We start with a minibinder of 68 residues in three helices, set against a largely helical surface of a probable dihydroxyacetone kinase regulator from Pseudomonadota. Every structure and effect here is predicted, and none comes from a binding measurement.

The target: MNQNDLRVIKTEQHIEQDFLALLQQKPYRAITVQDILDTAAINRSTFYRHYASKDALAEKMVSNFRQVYEKFLTERFSVASQENLLRCLEQFWAFIHAQKQRILAFWQIKTPNIHLYDDMYALIKQNYIEHAKRHGRPGDLDFQGHTYAGIILNNLSYCLQQDQQMSLEDIRSNIQLMMQTASIQ

The starting design: NFQRQLDRLFDILDVIVKNIERRADSEELGKQKGIFVAQQLIGDFFNGAEFGTDQDVEDFLDLIERQA

Folding the sequences together gives this model.
């Protein structure tokens, strides 16, 4: 990688960091290119050299996140041993933990081309179904994948939106209470 | 039956979470990581994951306890 490539990468990273800071301050629709220029201390020609629009910037950032997320899902569903699964899940946590504010910010962006929550749901469902097929799992795999993705994403969303940590004991007791309330024979 | 499987799941999760917490750089980060991993495995359980024989599970738990 030559010096010009490094300057381009550093400029794009700078713009992206400042765009993320703006997303924490106000809704995506309210952010203008001028806001980005002011925050990043760059001129308009510099911005448009890198991105065609605010939407193009956001699409690139979300696409990059989605690609890494997909890689972790593929690895998670391809591991053969419980030890490797545990290691993979710990690495997955490190990725999610480092990206908490980015994930929350991207989830507020909803355009025809940017719908990360729905993309994550589809990726989880797809990976489940492909894994289930490889292992000959019986039943309606579309329904299983739909339900699985819902559980995984709803749990992730709940954890990211809460600042407090749930204990394992809290999780167990609430599951038991839910089952008692259902009173299933 | 379901209740026995649920109890077994949480026995397994307790060992895993304790192992993660012992290896973590800080108490807070260890709790966060442990709970994230537990929630992933709970999701697998509710989706009908097969856990293998009692011996397979014990061998796995012995392995992760040795790495603490």
């Amino acid at each position: 990688m030559n010096q010009n490539d490094l300057r381009v990468i550093k400029t794009e990273q700078h713009i992206e960091q400042d765009f993320l800071a703006l997303l924490q301050q106000k809704p995506y629709r309210a952010i203008t290119v001028q806001d980005i220029l002011d925050t990043a201390a760059i001129n308009r020609s510099t911005f448009y050299r890198h991105y065609a629009s605010k939407d193009a910037l956001a699409e690139k950032m979300v696409s990059n996140f989605r690609q890494v997320y997909e890689k972790f899902l593929t690895e998670r569903f391809s591991v053969a041993s419980q030890e490797n699964l545990l290691r993979c899940l710990e690495q997955f946590w490190a990725f999610i933990h480092a990206q908490k504010q980015r994930i929350l910010a991207f989830w507020q962006i909803k355009t025809p081309n940017i719908h990360l929550y729905d993309d994550m749901y589809a990726l989880i469902k797809q990976n489940y179904i492909e894994h289930a097929k490889r292992h000959g799992r019986p039943g309606d795999l579309d329904f299983q994948g739909h339900t699985y993705a819902g559980i995984i994403l709803n749990n992730l969303s709940y954890c990211l939106q809460q600042d407090q940590q749930m204990s394992l004991e809290d999780i167990r007791s609430n599951i038991q209470l839910m089952m008692q309330t259902a009173s299933i024979q | 039956n379901f209740q026995r499987q649920l109890d077994r799941l949480f026995d397994i999760l307790d060992v895993i979470v304790k192992n993660i917490e012992r290896r973590a750089d800080s108490e807070e980060l260890g709790k966060q990581k442990g709970i994230f991993v537990a929630q992933q495995l709970i999701g697998d359980f509710f989706n009908g994951a097969e856990f293998g024989t009692d011996q397979d599970v014990e061998d796995f738990l012995d392995l992760i306890e040795r790495q603490a």

Residues numbered up to 68 below are the binder's, and higher numbers are the target's. Helix 1 lays Phe10 and Leu13 against the target's Leu168. Helix 2 runs across Trp93 and Leu89 and places Asp44 by Arg76 and Tyr148. Arg23 and Lys33 form salt bridges with the target's Glu90, while helix 3 rests against Gln82 and Glu83. This design is our first running best.

## Round 1: L13K

L13K, in helix 1, brings a large predicted loss and is dropped. Leu13 sits against the target's Leu168, and with lysine there the binder can no longer be placed reliably. The likely cost is burying a charge against a hydrophobic side chain.

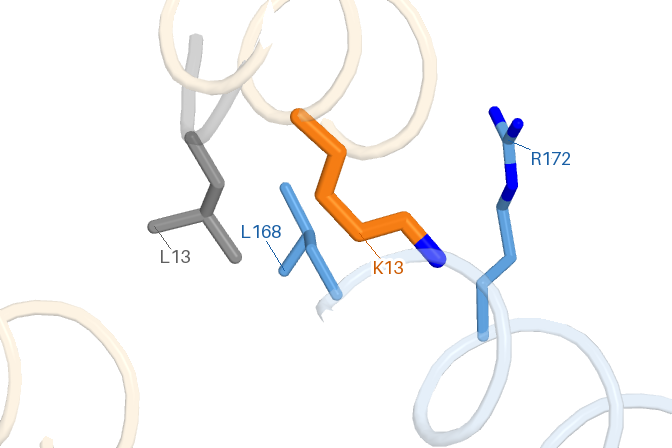
L13K laid onto the earlier pose, with the old side chain gray, the new one orange, and target residues Leu168 and Arg172 blue. Here and below, any dashes link polar atoms that lie close in one sampled model; a bond that most other predictions lack is treated as absent in the text.

## Round 2: Q32Y+I35F

With Q32Y+I35F in helix 2, the modelled interaction gets weaker, and we keep neither. Gln32 lies on the target's Trp93 and hydrogen-bonds to His97, while Ile35 fits against Ser167, Leu168 and Ile171. Aromatic rings may be too bulky here, but the variant's pose is uncertain and either substitution could be responsible.

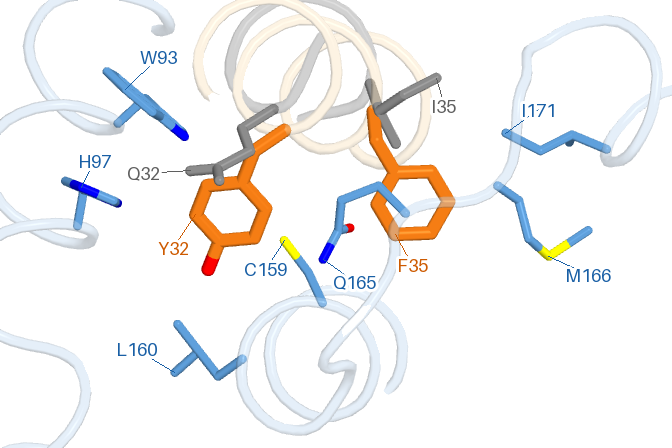
Q32Y+I35F among target residues including Trp93, His97, Gln165 and Ile171.

## Round 3: F2V+R23Y

F2V+R23Y, at opposite ends of helix 1, is strongly disfavored by the calculation, so the running best stands. Phe2 covers the target's Met179, and Arg23 pairs with Glu90. Valine offers less surface and tyrosine has no positive charge, so both could hurt, though we have no dependable structure to check.

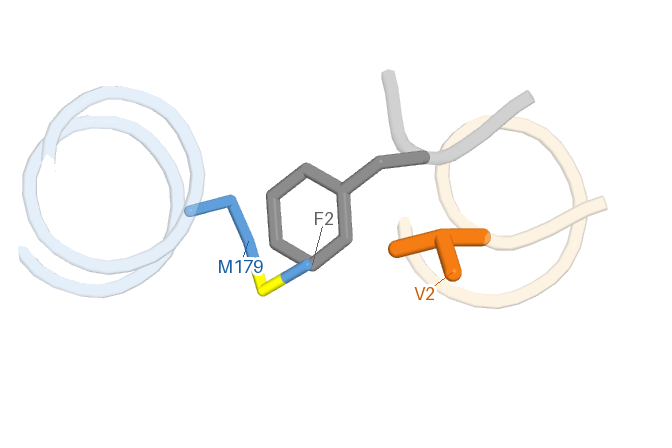
F2V beside the target's Met179.

## Round 4: I20R

I20R gives a predicted loss and is set aside. Ile20, in helix 1, leans on the target's Glu90, so you might expect arginine to add a salt bridge. Instead, no convincing pose emerges. With Arg23 and Lys33 already there, another long, positive side chain may simply crowd the site.

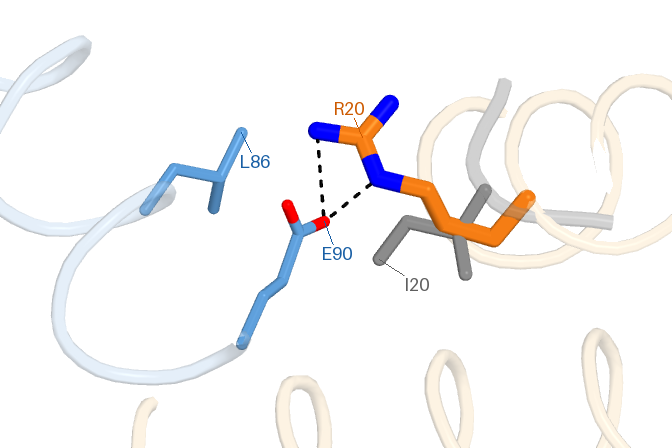
I20R near the target's Leu86 and Glu90.

## Round 5: N47A+Q67E

N47A+Q67E leaves the modelled interaction about the same and is not adopted. In helix 2, alanine still touches the target's Tyr148 but gives up Asn47's hydrogen bonds to Tyr128 and Arg137. In helix 3, Glu67 puts a negative charge near Glu83. Gln32 also loses its bond to His97. All this sounds costly, so the contacts do not explain the tie.

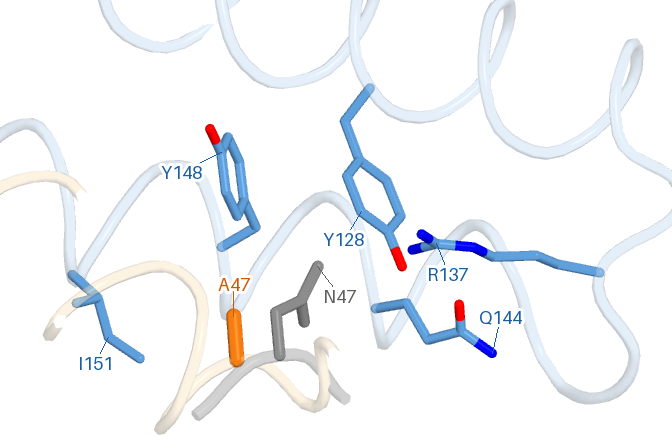
N47A with target residues including Tyr128, Arg137 and Tyr148.

## Round 6: Q40N

The calculation is essentially indifferent to Q40N, and the running best stays. Shorter by one methylene, this helix 2 amide still reaches the target's Leu89. Elsewhere, Phe60 picks up Glu83 and Phe36 lets go of Ile96, plausibly an even trade.

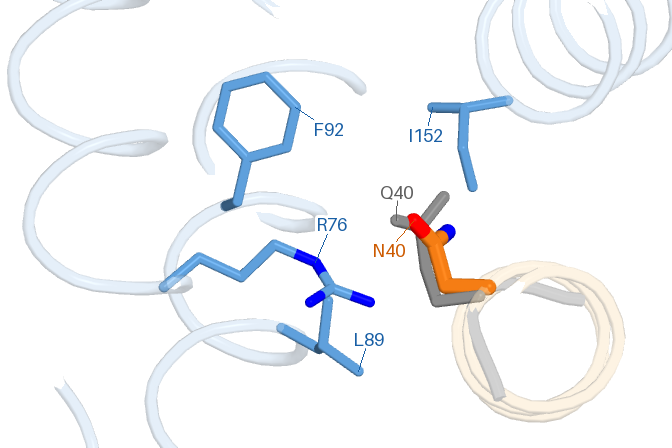
Q40N with the target's Arg76, Leu89, Phe92 and Ile152.

## Round 7: K31H+Q32H+V37L

K31H+Q32H+V37L, all in helix 2, makes the modelled interaction much weaker and is discarded. Lys31 has no lasting target partner, but Gln32 bonds to His97 and Val37 nestles against Leu89 and Glu90. Reshaping those contacts is a plausible cause, although the variant has no trustworthy pose and the substitutions cannot be separated.

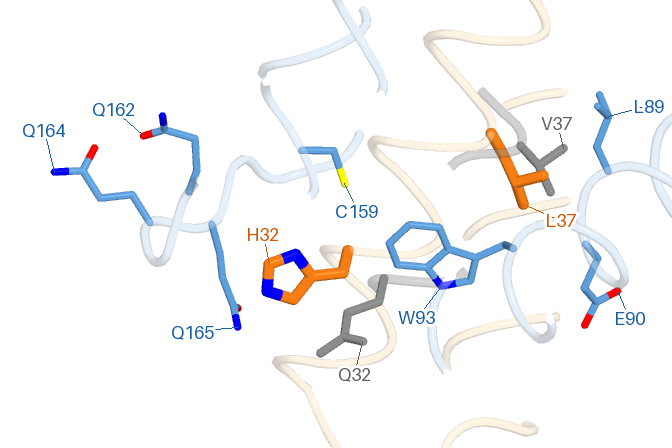
Q32H and V37L among target residues including Leu89, Glu90, Trp93 and Gln165.

## Round 8: F60Y

F60Y, in helix 3, yields no appreciable predicted change, so phenylalanine stays. The ring still lies on the target's Gln82, and tyrosine adds a hydrogen bond to it. Such a bond may gain little when water could satisfy the same groups.

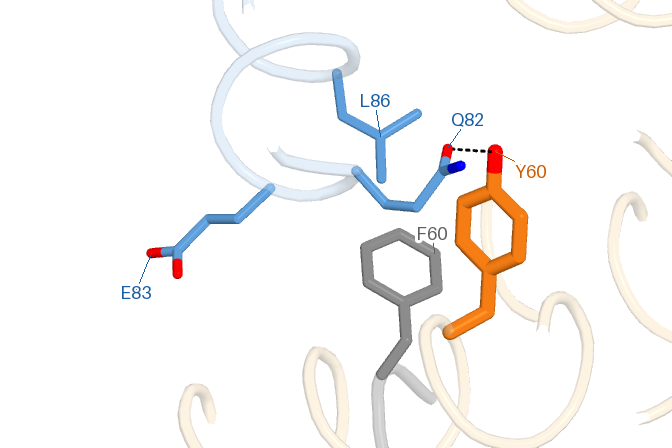
F60Y beside the target's Gln82, Glu83 and Leu86.

## Round 9: A38V

A38V is disfavored by the calculation and left behind. Ala38, in helix 2, only grazes the target's Leu168, and with valine the binder's placement becomes uncertain. There may be no room for a branched side chain, and valine also suits helices less well than alanine.

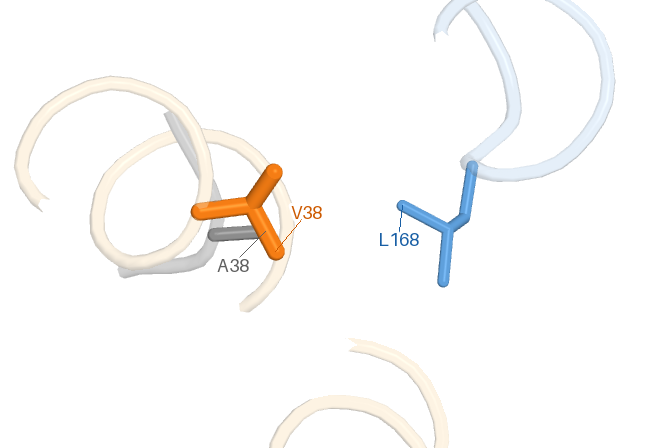
A38V next to the target's Leu168.

## Round 10: F51Q

F51Q, in helix 2, brings a predicted gain and becomes the running best. Phe51 has no consistent target contact, whereas glutamine hydrogen-bonds to the backbone of Arg76 and rests on Leu85. Phe60 also gains Glu83. These additions seem to outweigh Asn47 parting from Tyr128 and Leu63 easing off Glu83.

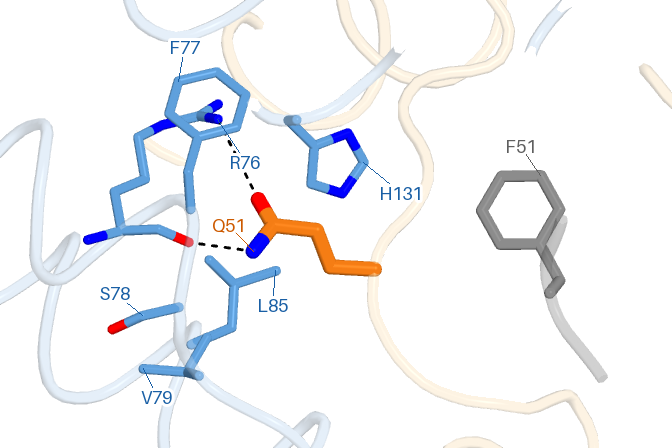
F51Q, with the old binder laid onto the new pose, near target residues including Arg76 and Leu85.

## Round 11: Q40N+L63Q

The modelled interaction gets much stronger with Q40N+L63Q, and both carry forward. Where Leu63 in helix 3 only brushes the target's Glu83, glutamine hydrogen-bonds to the backbone of Gln82. Asn40 stays on Leu89, Leu41 gains Leu85 and Leu86, and Val37 meets Glu90. Among the losses, Gln51 leaves Leu85 and Phe60 leaves Gln82. Since Q40N alone is neutral in round 6, Gln63 is a tempting explanation, but the background differs and the pair may act together.

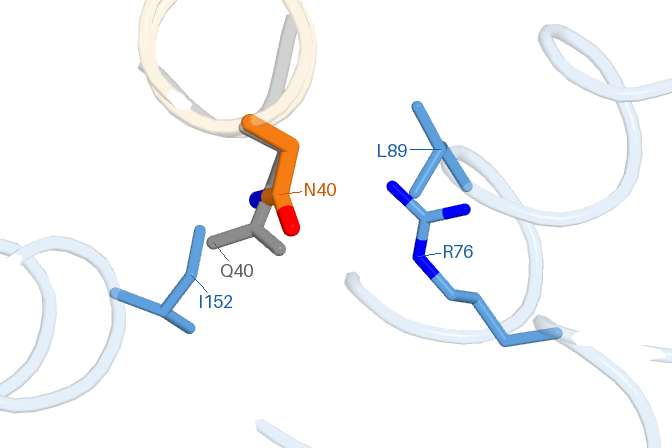
Q40N with the target's Arg76, Leu89 and Ile152.

## Round 12: Q51F

Q51F reverses the substitution of round 10, and the calculation favors it, giving a new running best. By now Gln51 touches only the target's Gln144, while phenylalanine spreads over Phe143, Gln144 and Thr147. Asn47 also gains a hydrogen bond to Arg137. Presumably round 11 has reseated the binder enough to give the ring a surface to cover: a position's preference can depend on the rest of the design.

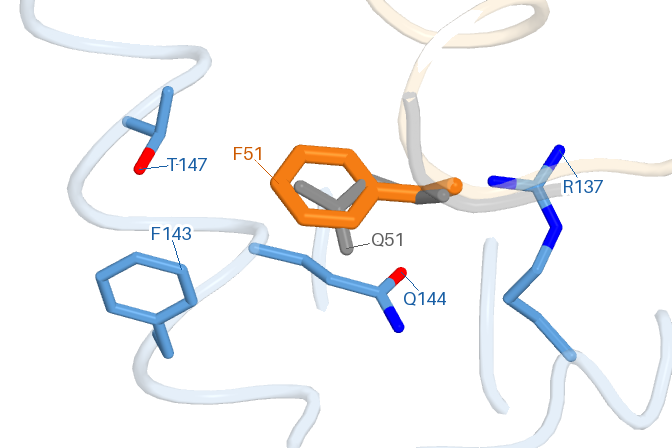
Q51F beside the target's Arg137, Phe143, Gln144 and Thr147.

## Round 13: E65Q

Predicted binding holds about level with E65Q, which is not kept. Neither side chain at this helix 3 position stays in contact with the target, probably why removing the charge matters so little.

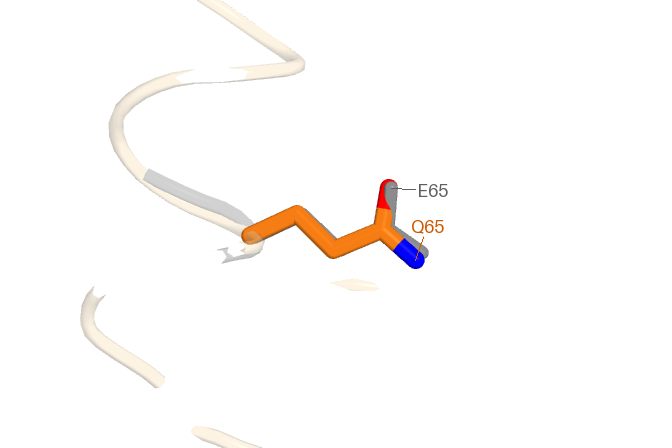
E65Q, with no target residue near enough to draw.

## Round 14: D7N+N47A+G48L

D7N+N47A+G48L produces a predicted gain, and all three join the running best. In helix 1, Asn7 trades a salt bridge with the target's Arg172 for a hydrogen bond. In helix 2, Ala47 keeps Tyr148 but sheds the bonds to Tyr128 and Arg137, and Leu48 just skims Arg137. Those changes hardly explain the gain. It may arise elsewhere, as Gln39 settles on Ile171 and Asp56 forms a salt bridge with Arg137, but no single substitution can take the credit.

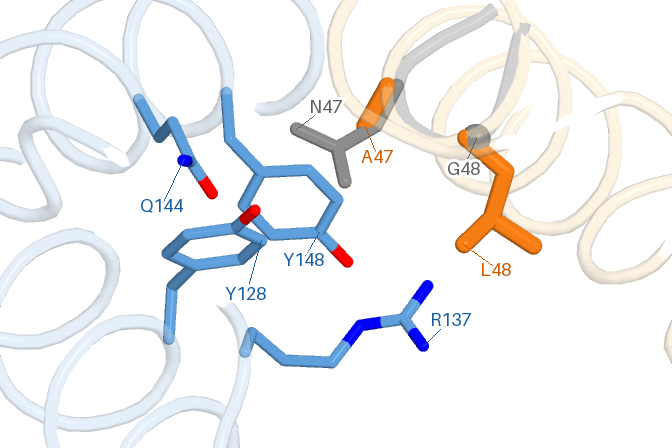
N47A and G48L near the target's Tyr128, Arg137, Gln144 and Tyr148.

## Round 15: I20H

With I20H in helix 1, the modelled interaction weakens, so isoleucine stays. Histidine keeps the contact with the target's Glu90 and adds a hydrogen bond, and Ile64 gains Leu86. However, Lys33 loses its salt bridge to Glu90, and Leu29 and Gln32 lose their hold on His97. The new bond appears to displace more valuable ones.

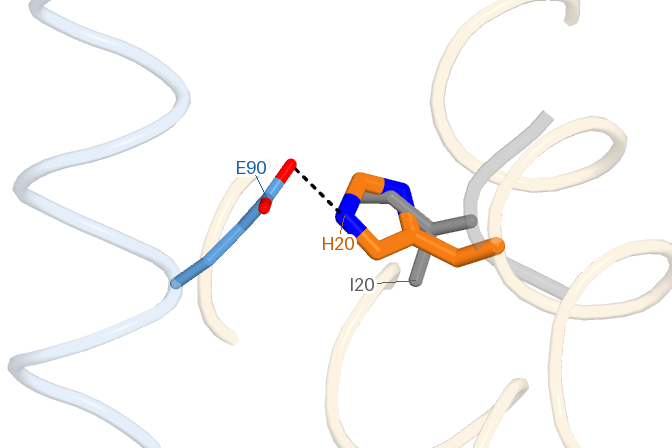
I20H beside the target's Glu90.

## The overall best

The design from round 14 is the overall best, a large predicted gain over the start, with a confidently modelled interface. It carries D7N+Q40N+N47A+G48L+L63Q.

Its sequence: NFQRQLNRLFDILDVIVKNIERRADSEELGKQKGIFVAQNLIGDFFALAEFGTDQDVEDFLDQIERQA

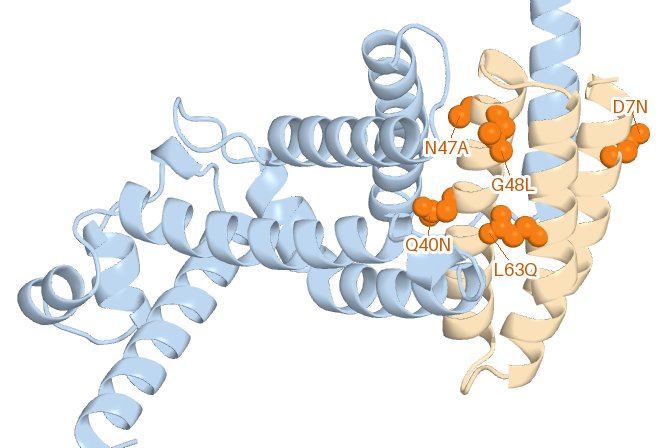
The final complex, with the target pale blue, the binder pale orange, and side chains that differ from the start as orange spheres.

So what does this target want? The predictions favor a hydrophobic center: the binder's Phe10, Leu13 and Ile35 around the target's Leu168, Phe36 against Phe92 and Trp93, and Val37 and Leu41 on Leu89. Around it, they retain positive Arg23 and Lys33 at Glu90, the Gln32 amide at His97, and acidic Asp44 and Asp56 at Arg76 and Arg137. Many of these roles are read from the modelled contacts without a separate test.

At the edges, the favored design combines Gln63, which reaches the target's backbone, with a short amide at 40, and in that setting prefers phenylalanine to glutamine at 51. Asn7, Ala47 and Leu48 are favored as a group.

The predictions argue against lysine at 13, a branched side chain in place of Ala38, and arginine or histidine in place of Ile20. Less certainly, since the substitutions come in groups, they disfavor rings at 23, 32 and 35, a smaller residue at 2 and a larger one at 37. Above all, they favor keeping the hydrophobic center and its salt bridges intact over adding a hydrogen bond at their expense.